An exposed protein surface that mixes charged side chains with large aromatic rings asks two things of a binder: it must cover the rings, and it must compensate the polar groups that it takes out of water. The site considered here, on a peptide-methionine (S)-S-oxide reductase from Chlamydomonadales, set Arg62 and Asp65 near two terminal tryptophans, Trp137 and Trp138. All structures and binding effects described here were computed, and none was measured.

Target sequence: MPEASFAKLPGVVKTRVGYTGGSRPNPTYESVCAGDGHTEAMRVWFDPAIISYEDLLKQFFREHDPTQKSKCQYKSAVWYHSEAQRTALAAVMKELEGKYRVRLATTVDPAGDWWDAEEYHQKYIEKSMMRRGSAGWW

Starting nanobody: EVQLVESGGGLVQPGGSLRLSCAASGGSVSSSPIGWFRQAPGKEREFVAAIHQRFGLTAYADSVKGRFTISADNSKNTAYLQMNSLKPEDTAVYYCAKKRTRTSDDWGQGTLVTVSS

Backbone model:
């Protein structure tokens, strides 16, 4: 759902759905659904000359409820790839928490191992966003 | 998670008006997008309108622009859809939905709107 929204943004080069955040190697859609500790996530490649990391973060936070806790597979989470990203993320989260007097449930961790989701799952997510549901909102 | 209860549906003549309400509990109407979808008999569910109050964003399907207005009232934890200039093609079950995770939403049970003379 957020994956299709990100793919449409100017400056976003590529997106992929995958699994990360757990310790078990070679997760599958089925093992993640069964609670193997991984989160279903999206990896976004972008051109910072066209779109800022902060703008990507704001898009992320507007497309779901970051104040609700969810099971590990679907939790609100950001994995950062640099100290600059960590700092920017902390600032955005602090701004949102302060402005709206809320506590975000979003987890923040350094990026670790990544596994691409199966091609059928990539396609299913893409079709789902085009047909109905969360992805069809904006 | 968040429970959504729609109300305000009914029978109305073409050109008439209705206001739908979506009362939320277990979460705030302003913490993520909340909106309305509709499904006419034999058709796929389609987007109608959405609001993200904290980000000041609204969106409308082309078929309802200028006739429908979405709003939210934080003090009542309720979203509203004001429907004016109703047409027979607006006849549908209207569902309230609120985004929960990146891949899932919370949904109400629906309220029927019938526009007929």
């Amino acid at each position: 759902m957020p994956e299709a929204s990100f793919a449409k943004l100017p400056g976003v080069v590529k997106t992929r759905v995958g699994y990360t955040g757990g310790s078990r190697p070679n997760p599958t859609y089925e093992s993640v659904c069964a609670g193997d500790g991984h989160t279903e996530a999206m990896r976004v490649w972008f051109d910072p000359a066209i779109i800022s990391y902060e703008d990507l973060l704001k898009q992320f936070f507007r497309e779901h409820d970051p104040t609700q806790k969810s099971k590990c597979q679907y939790k609100s989470a950001v994995w950062y790839h640099s100290e600059a990203q960590r700092t920017a993320l902390a600032a955005v989260m602090k701004e949102l928490e302060g402005k709206y007097r809320v506590r975000l449930a979003t987890t923040v961790d350094p990026a670790g191992d990544w596994w691409d989701a199966e091609e059928y799952h990539q396609k299913y997510i893409e079709k789902s966003m085009m047909r109905r549901g969360s992805a069809g909102w904006w | 998670e968040v429970q959504l209860v729609e109300s305000g549906g009914g029978l109305v003549q073409p050109g008439g008006s209705l206001r739908l309400s979506c009362a939320a509990s277990g979460g705030s109407v302003s913490s993520s997008p909340i909106g309305w979808f509709r499904q006419a008999p034999g058709k796929e569910r389609e987007f109608v309108a959405a609001i993200h109050q904290r980000f000041g964003l609204t969106a409308y399907a082309d078929s309802v622009k200028g006739r429908f207005t979405i709003s939210a009232d934080n003090s009542k934890n309720t979203a509203y859809l004001q429907m004016n200039s109703l047409k027979p093609e607006d006849t549908a079950v209207y569902y309230c939905a609120k985004k929960r995770t990146r891949t899932s939403d919370d949904w109400g049970q629906g309220t029927l709107v019938t526009v007929s003379s």

Residues were numbered sequentially along each chain, without an antibody numbering scheme. In the starting model, the binder's Pro33 and Ala50 lay against both target tryptophans, while its Ser31, Lys98 and Arg100 converged on the target's Asp65. Each round mutated the best design so far and was judged against it.

The first round changed arginine 100 to proline in CDR3, where the backbone had hydrogen-bonded to that of the target's Asp65. In this variant, predicted recognition of the target was far poorer, and no reliable pose emerged. Proline lacks an amide hydrogen and restricts the backbone, either of which could have disrupted the pairing.

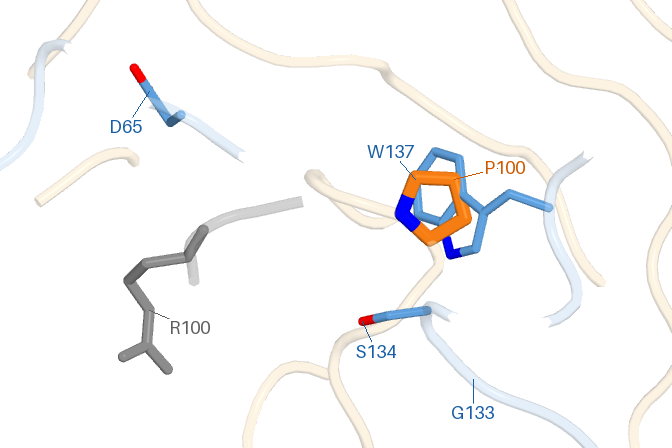
Arginine 100 to proline, overlaid on the earlier pose near the target's Asp65 and Trp137, with the old side chain gray, the new one orange and target residues blue. Only one of the repeated predictions is pictured each time, with dashes for its possible hydrogen bonds; the text follows the consensus of the predictions, so the two can differ.

The second round changed the same residue, with its backbone bond to the target's Asp65, from arginine 100 to tyrosine. All told, the variant was predicted to bind much more weakly. It could not be placed with confidence, and the contacts offered no explanation, since tyrosine can make the same backbone bond. The starting design remained the best so far.

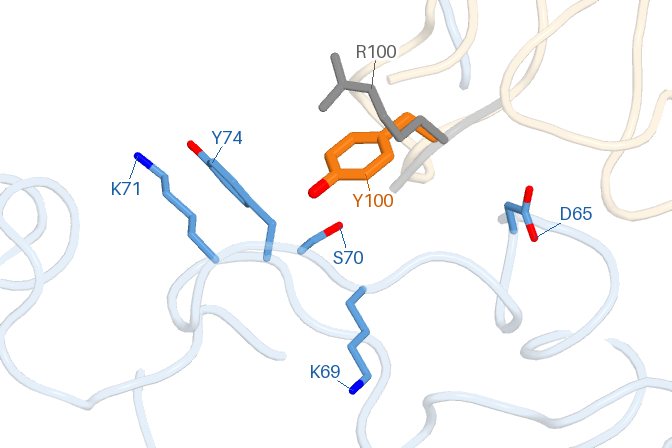
Arginine 100 to tyrosine, overlaid on the earlier pose near the target's Asp65, Lys69 and Ser70.

The third round combined leucine 57 to aspartate in CDR2 with threonine 103 to tyrosine in CDR3. The leucine had rested on the target's Arg62 and Trp138, and the threonine had only grazed its Tyr74 and Ile125. The modeled complex suggested that the pair tightened binding, and both mutations were carried forward. Asp57 formed a salt bridge with the target's Arg62 while staying against Trp138. Tyr103 packed against the target's Tyr74 and Ile125 and made a backbone hydrogen bond to Arg132, although the binder's Arg54 lost its bond to the target's Tyr100. Charge pairing and fuller aromatic packing were both plausible gains, but their shares could not be separated.

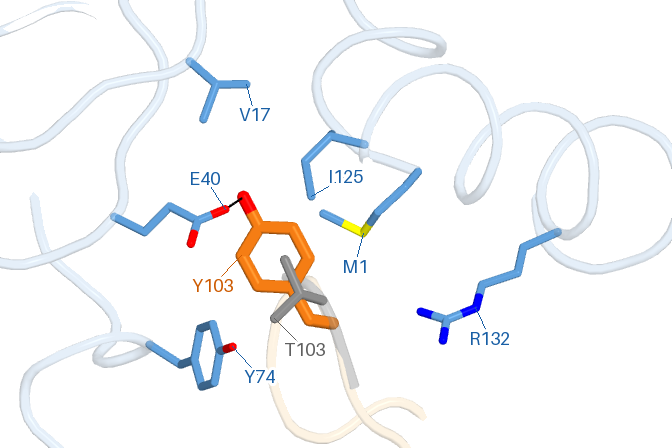
Threonine 103 to tyrosine, with the target's Glu40, Tyr74, Ile125 and Arg132.

The fourth round changed glycine 35 to asparagine in CDR1, at the fringe of the target's Trp137. This amounted to a predicted downgrade to binding and was dropped. The asparagine merely brushed the target's Trp138, the binder's Phe37 and Lys99 lost their packing on Trp137, and its Tyr103 lost the bond to the target's Arg132. The added side chain probably took up room that the tryptophans needed.

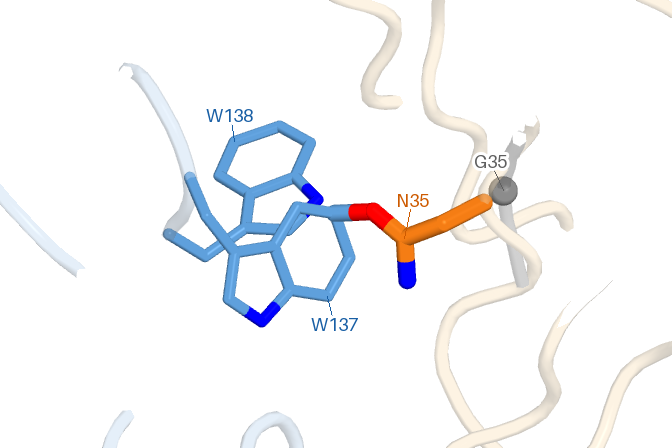
Glycine 35 to asparagine, with the target's Trp137 and Trp138.

The fifth round changed threonine 58 to leucine, at a CDR2 position in marginal contact with the target's Trp138. Predicted recognition was essentially intact, and the threonine was retained. The leucine made no closer approach, so its greater hydrophobicity apparently had nothing to act on. The bond from the binder's Tyr103 to the target's Arg132 disappeared here too, suggesting that it contributed little.

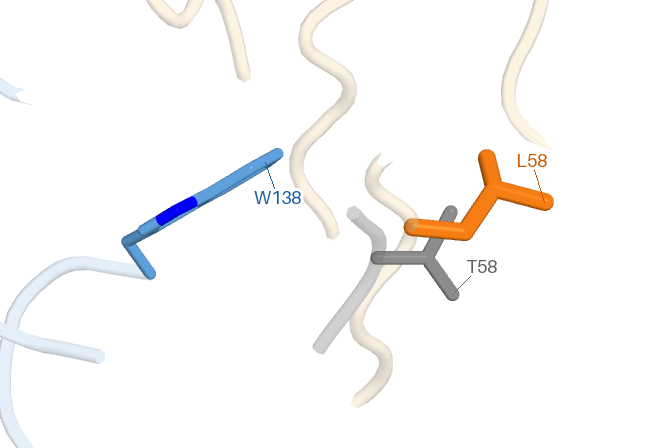
Threonine 58 to leucine, with the target's Trp138.

The sixth round changed serine 32 to asparagine in CDR1, where the serine had nestled against the target's His64 and Asp65. Overall, the variant was expected to bind far more weakly and was set aside. The binder shifted: Asn32 bonded to the backbone of the target's Asp65, and the binder's Pro33 and His52 gained contacts around the target's His64. In exchange, Gly26 and Ser31 lost their hydrogen bonds to the target's Gln68 and Asp65, and Arg54 left the target's Tyr100. The larger side chain seemed to have won local contacts at the expense of the loop's overall fit.

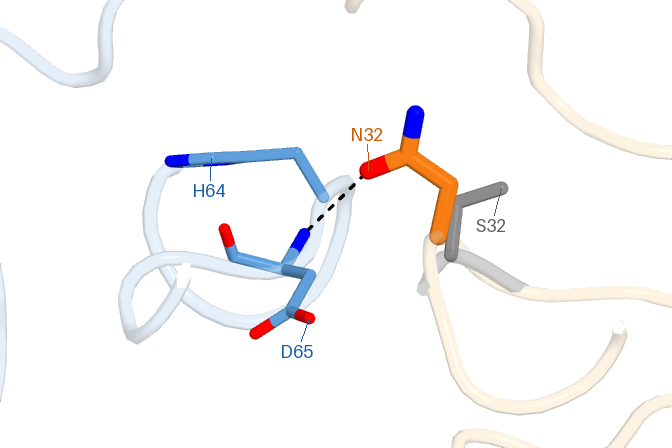
Serine 32 to asparagine, with the earlier binder overlaid on the new pose beside the target's His64 and Asp65.

The seventh round returned to arginine 100 to tyrosine, now in a binder carrying Asp57 and Tyr103. The arginine still shared a backbone bond with the target's Asp65. The model indicated that the mutation tightened binding, and it joined the best design so far. The tyrosine preserved that bond, packed against the target's Gln68 and Ser70, and hydrogen-bonded to the backbone of Lys69, while Tyr103's bond to the target's Arg132 lapsed. Since the same mutation had fared badly in the starting design, its value depended on context. Perhaps the two earlier changes had steadied the complex enough for the ring to use this polar loop.

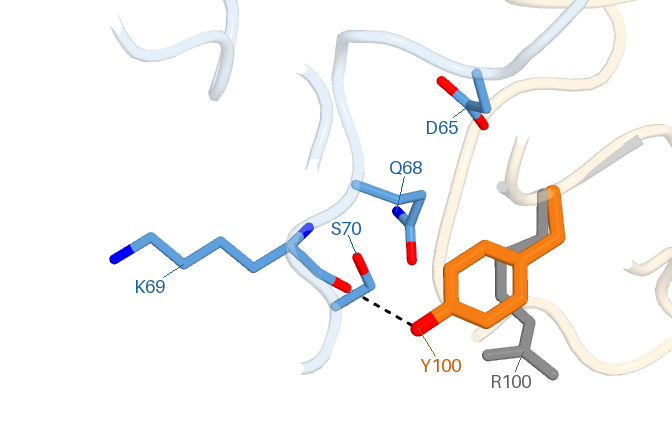
Arginine 100 to tyrosine, with the target's Asp65, Gln68, Lys69 and Ser70.

The eighth round paired isoleucine 34 to methionine in CDR1 with lysine 99 to histidine in CDR3. The isoleucine had scarcely reached the target's Trp137, whereas the lysine had packed against it. The pair proved a severe downgrade to predicted binding, left no dependable pose and was discarded. Histidine may have matched the indole less well than lysine's flexible chain, or methionine may have disturbed the support beneath CDR1.

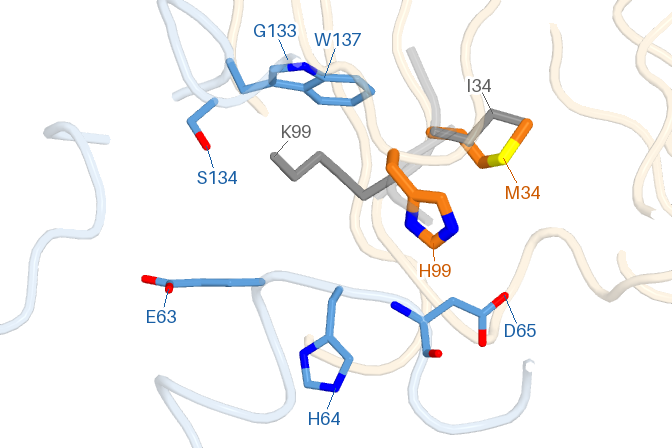
Isoleucine 34 to methionine and lysine 99 to histidine, overlaid on the earlier pose near the target's Glu63, His64 and Trp137.

The ninth round joined serine 31 to valine in CDR1 with lysine 98 to isoleucine in CDR3. The serine had hydrogen-bonded to the target's Asp65, touched its Thr67 and made a backbone bond to its Tyr100, and the lysine had formed a salt bridge with Asp65. Computed recognition was much poorer, with no credible pose, and neither mutation was kept. Together they replaced two partners of a carboxylate with hydrocarbon, a likely penalty, although neither was tested alone.

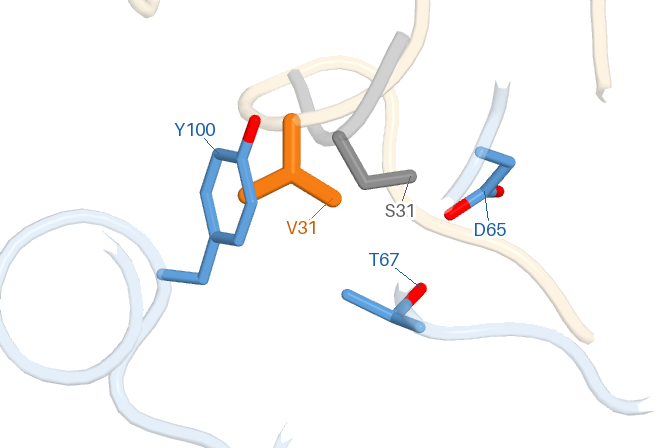
Serine 31 to valine, overlaid on the earlier pose near the target's Asp65, Thr67 and Tyr100.

The tenth round made two changes, serine 32 to threonine and tyrosine 103 to threonine. The serine had sat against the target's Asp65, and the tyrosine against its Glu40, Tyr74 and Met129. Taken together, they were predicted to weaken binding greatly and were rejected. No trustworthy pose was found. Crowding at position 32, loss of the ring at 103, or both could have been responsible.

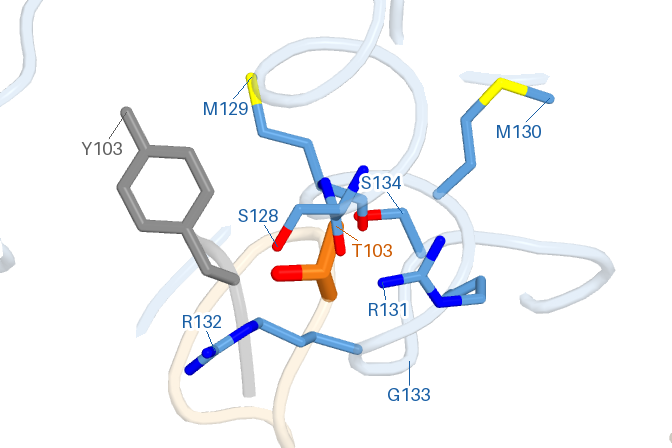
Tyrosine 103 to threonine, overlaid on the earlier pose near the target's Met129, Arg132 and neighboring residues.

The eleventh round changed isoleucine 51 to proline, at a CDR2 position that hardly met the target's Trp138. The modeling suggested that this loosened binding drastically, so the isoleucine stayed. With no secure pose and little direct contact to lose, the likelier cause was distortion of the strand bearing the binder's Ala50 and His52.

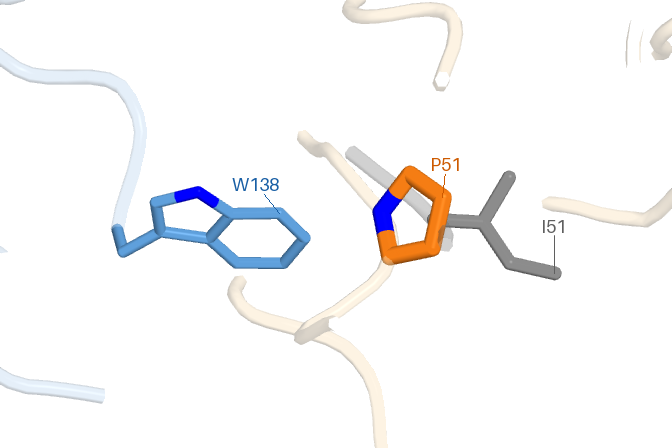
Isoleucine 51 to proline, overlaid on the earlier pose near the target's Trp138.

The twelfth round coupled alanine 59 to valine in CDR2 with lysine 99 to tryptophan. The old residues had packed on the target's Trp138 and Trp137, respectively. The combination was a large predicted downgrade, gave no convincing pose and went no further. Both mutations added bulk where the target's rings were already in contact, so either might have crowded them.

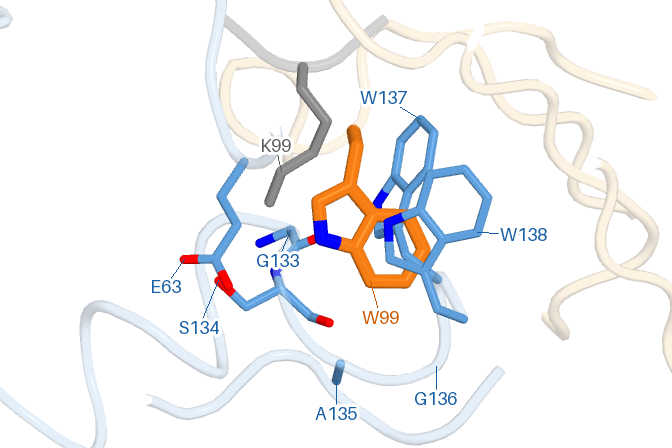
Lysine 99 to tryptophan, overlaid on the earlier pose near the target's Glu63, Trp137 and Trp138.

The thirteenth round changed arginine 54 to valine in CDR2. The arginine had lain against the target's Lys99 and Tyr100 and hydrogen-bonded to the backbone of that lysine. In this variant, predicted recognition was better, and the valine was adopted. It kept the packing on both target residues without the hydrogen bond. The binder's Ser31 traded its backbone bond to the target's Tyr100 for packing, and its Phe37 reached the target's Gly136. A compact nonpolar group plausibly covered this patch without placing a positive charge beside a lysine.

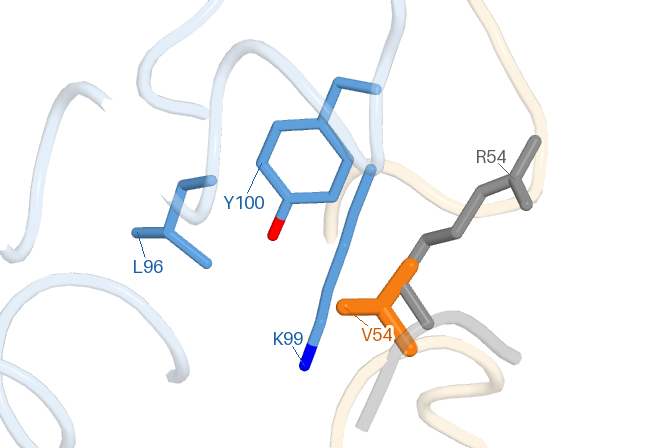
Arginine 54 to valine, with the target's Leu96, Lys99 and Tyr100.

The fourteenth round changed isoleucine 34 to alanine, at the edge of the target's Trp137. On balance, the variant was expected to bind much more weakly and was not retained. The alanine remained peripheral, yet the pose moved. The binder's Pro33 and His52 engaged the target's His64, while its Glu1 and Gly26 lost their bonds to the target's Gln68 and its Ser31 left the target's Tyr100. The isoleucine had probably served as internal support for CDR1.

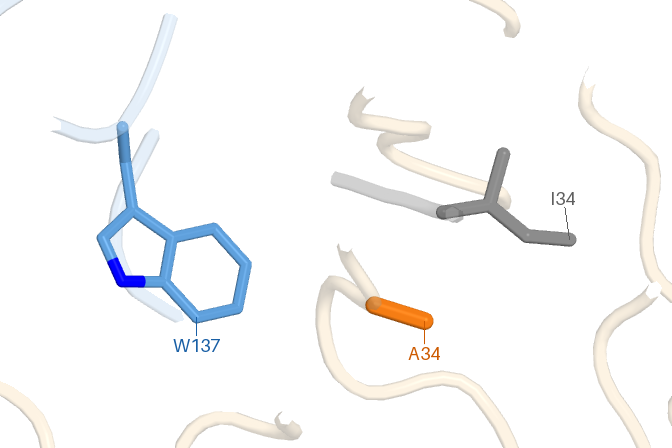
Isoleucine 34 to alanine, with the target's Trp137.

The fifteenth round changed lysine 99 to tyrosine, replacing a binder side chain that had lain along the target's Trp137. The calculation suggested that binding loosened sharply, with no well-defined pose, and the lysine stayed. This mutation stood alone and agreed with the histidine and tryptophan pairs: the position appeared to suit a slender, flexible cation better than a ring.

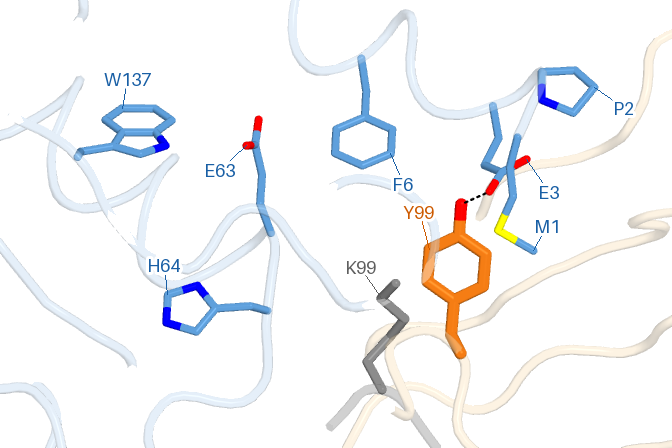
Lysine 99 to tyrosine, overlaid on the earlier pose near the target's Glu63, His64 and Trp137.

The sixteenth round revisited serine 32 to asparagine, now with Val54 and Tyr100 in the binder and the serine still against the target's Asp65. It was a large downgrade to predicted binding and was left out. The asparagine kept that contact and the binder's Lys99 gained one with the target's Glu63, but Glu1 and Gly26 lost their bonds to the target's Gln68, and His52 left the target's Tyr100. As before, enlarging position 32 seemed to unseat contacts some distance away.

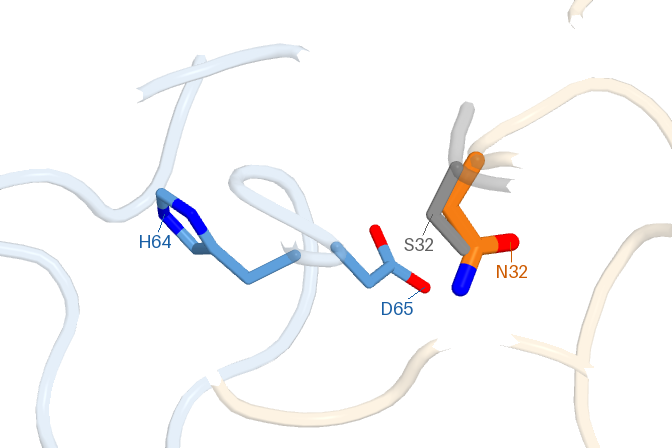
Serine 32 to asparagine, with the target's His64 and Asp65.

The best design overall was therefore that of the thirteenth round, carrying arginine 54 to valine, leucine 57 to aspartate, arginine 100 to tyrosine and threonine 103 to tyrosine. It was predicted to bind far better than the starting nanobody, through a confidently modeled interface.

Final nanobody: EVQLVESGGGLVQPGGSLRLSCAASGGSVSSSPIGWFRQAPGKEREFVAAIHQVFGDTAYADSVKGRFTISADNSKNTAYLQMNSLKPEDTAVYYCAKKYTRYSDDWGQGTLVTVSS

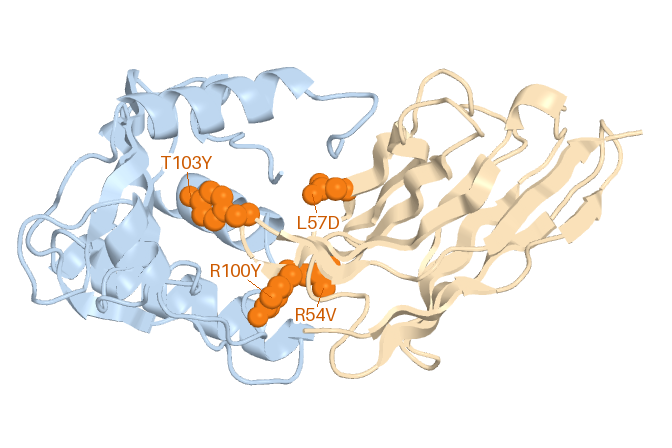
The whole final complex, with the target pale blue, the binder pale orange and the side chains that differ from the start as orange spheres.

The predictions favored a binder that respected two centers of recognition. The target's Asp65 called for polar partners: the binder's Ser31, Lys98 and backbone at position 100, with a small serine beside them at 32. The target's Trp137 and Trp138 were best received by small binder residues at 33, 35, 50 and 59, flanked by Phe37, Phe47 and the flexible Lys99.

Around these centers, the models preferred a compact nonpolar residue at binder position 54 against the target's Lys99 and Tyr100. They also favored, as a pair, an aspartate at 57 facing the target's Arg62 and a tyrosine at 103 against its Glu40, Tyr74 and Ile125. With that pair present, a tyrosine at 100 suited the target's loop from Gln68 to Ser70. The predictions argued against proline at 51 or 100, rings at 99, extra bulk at 32 or 35, trimming the binder's Ile34, and stripping the polar partners from the target's Asp65.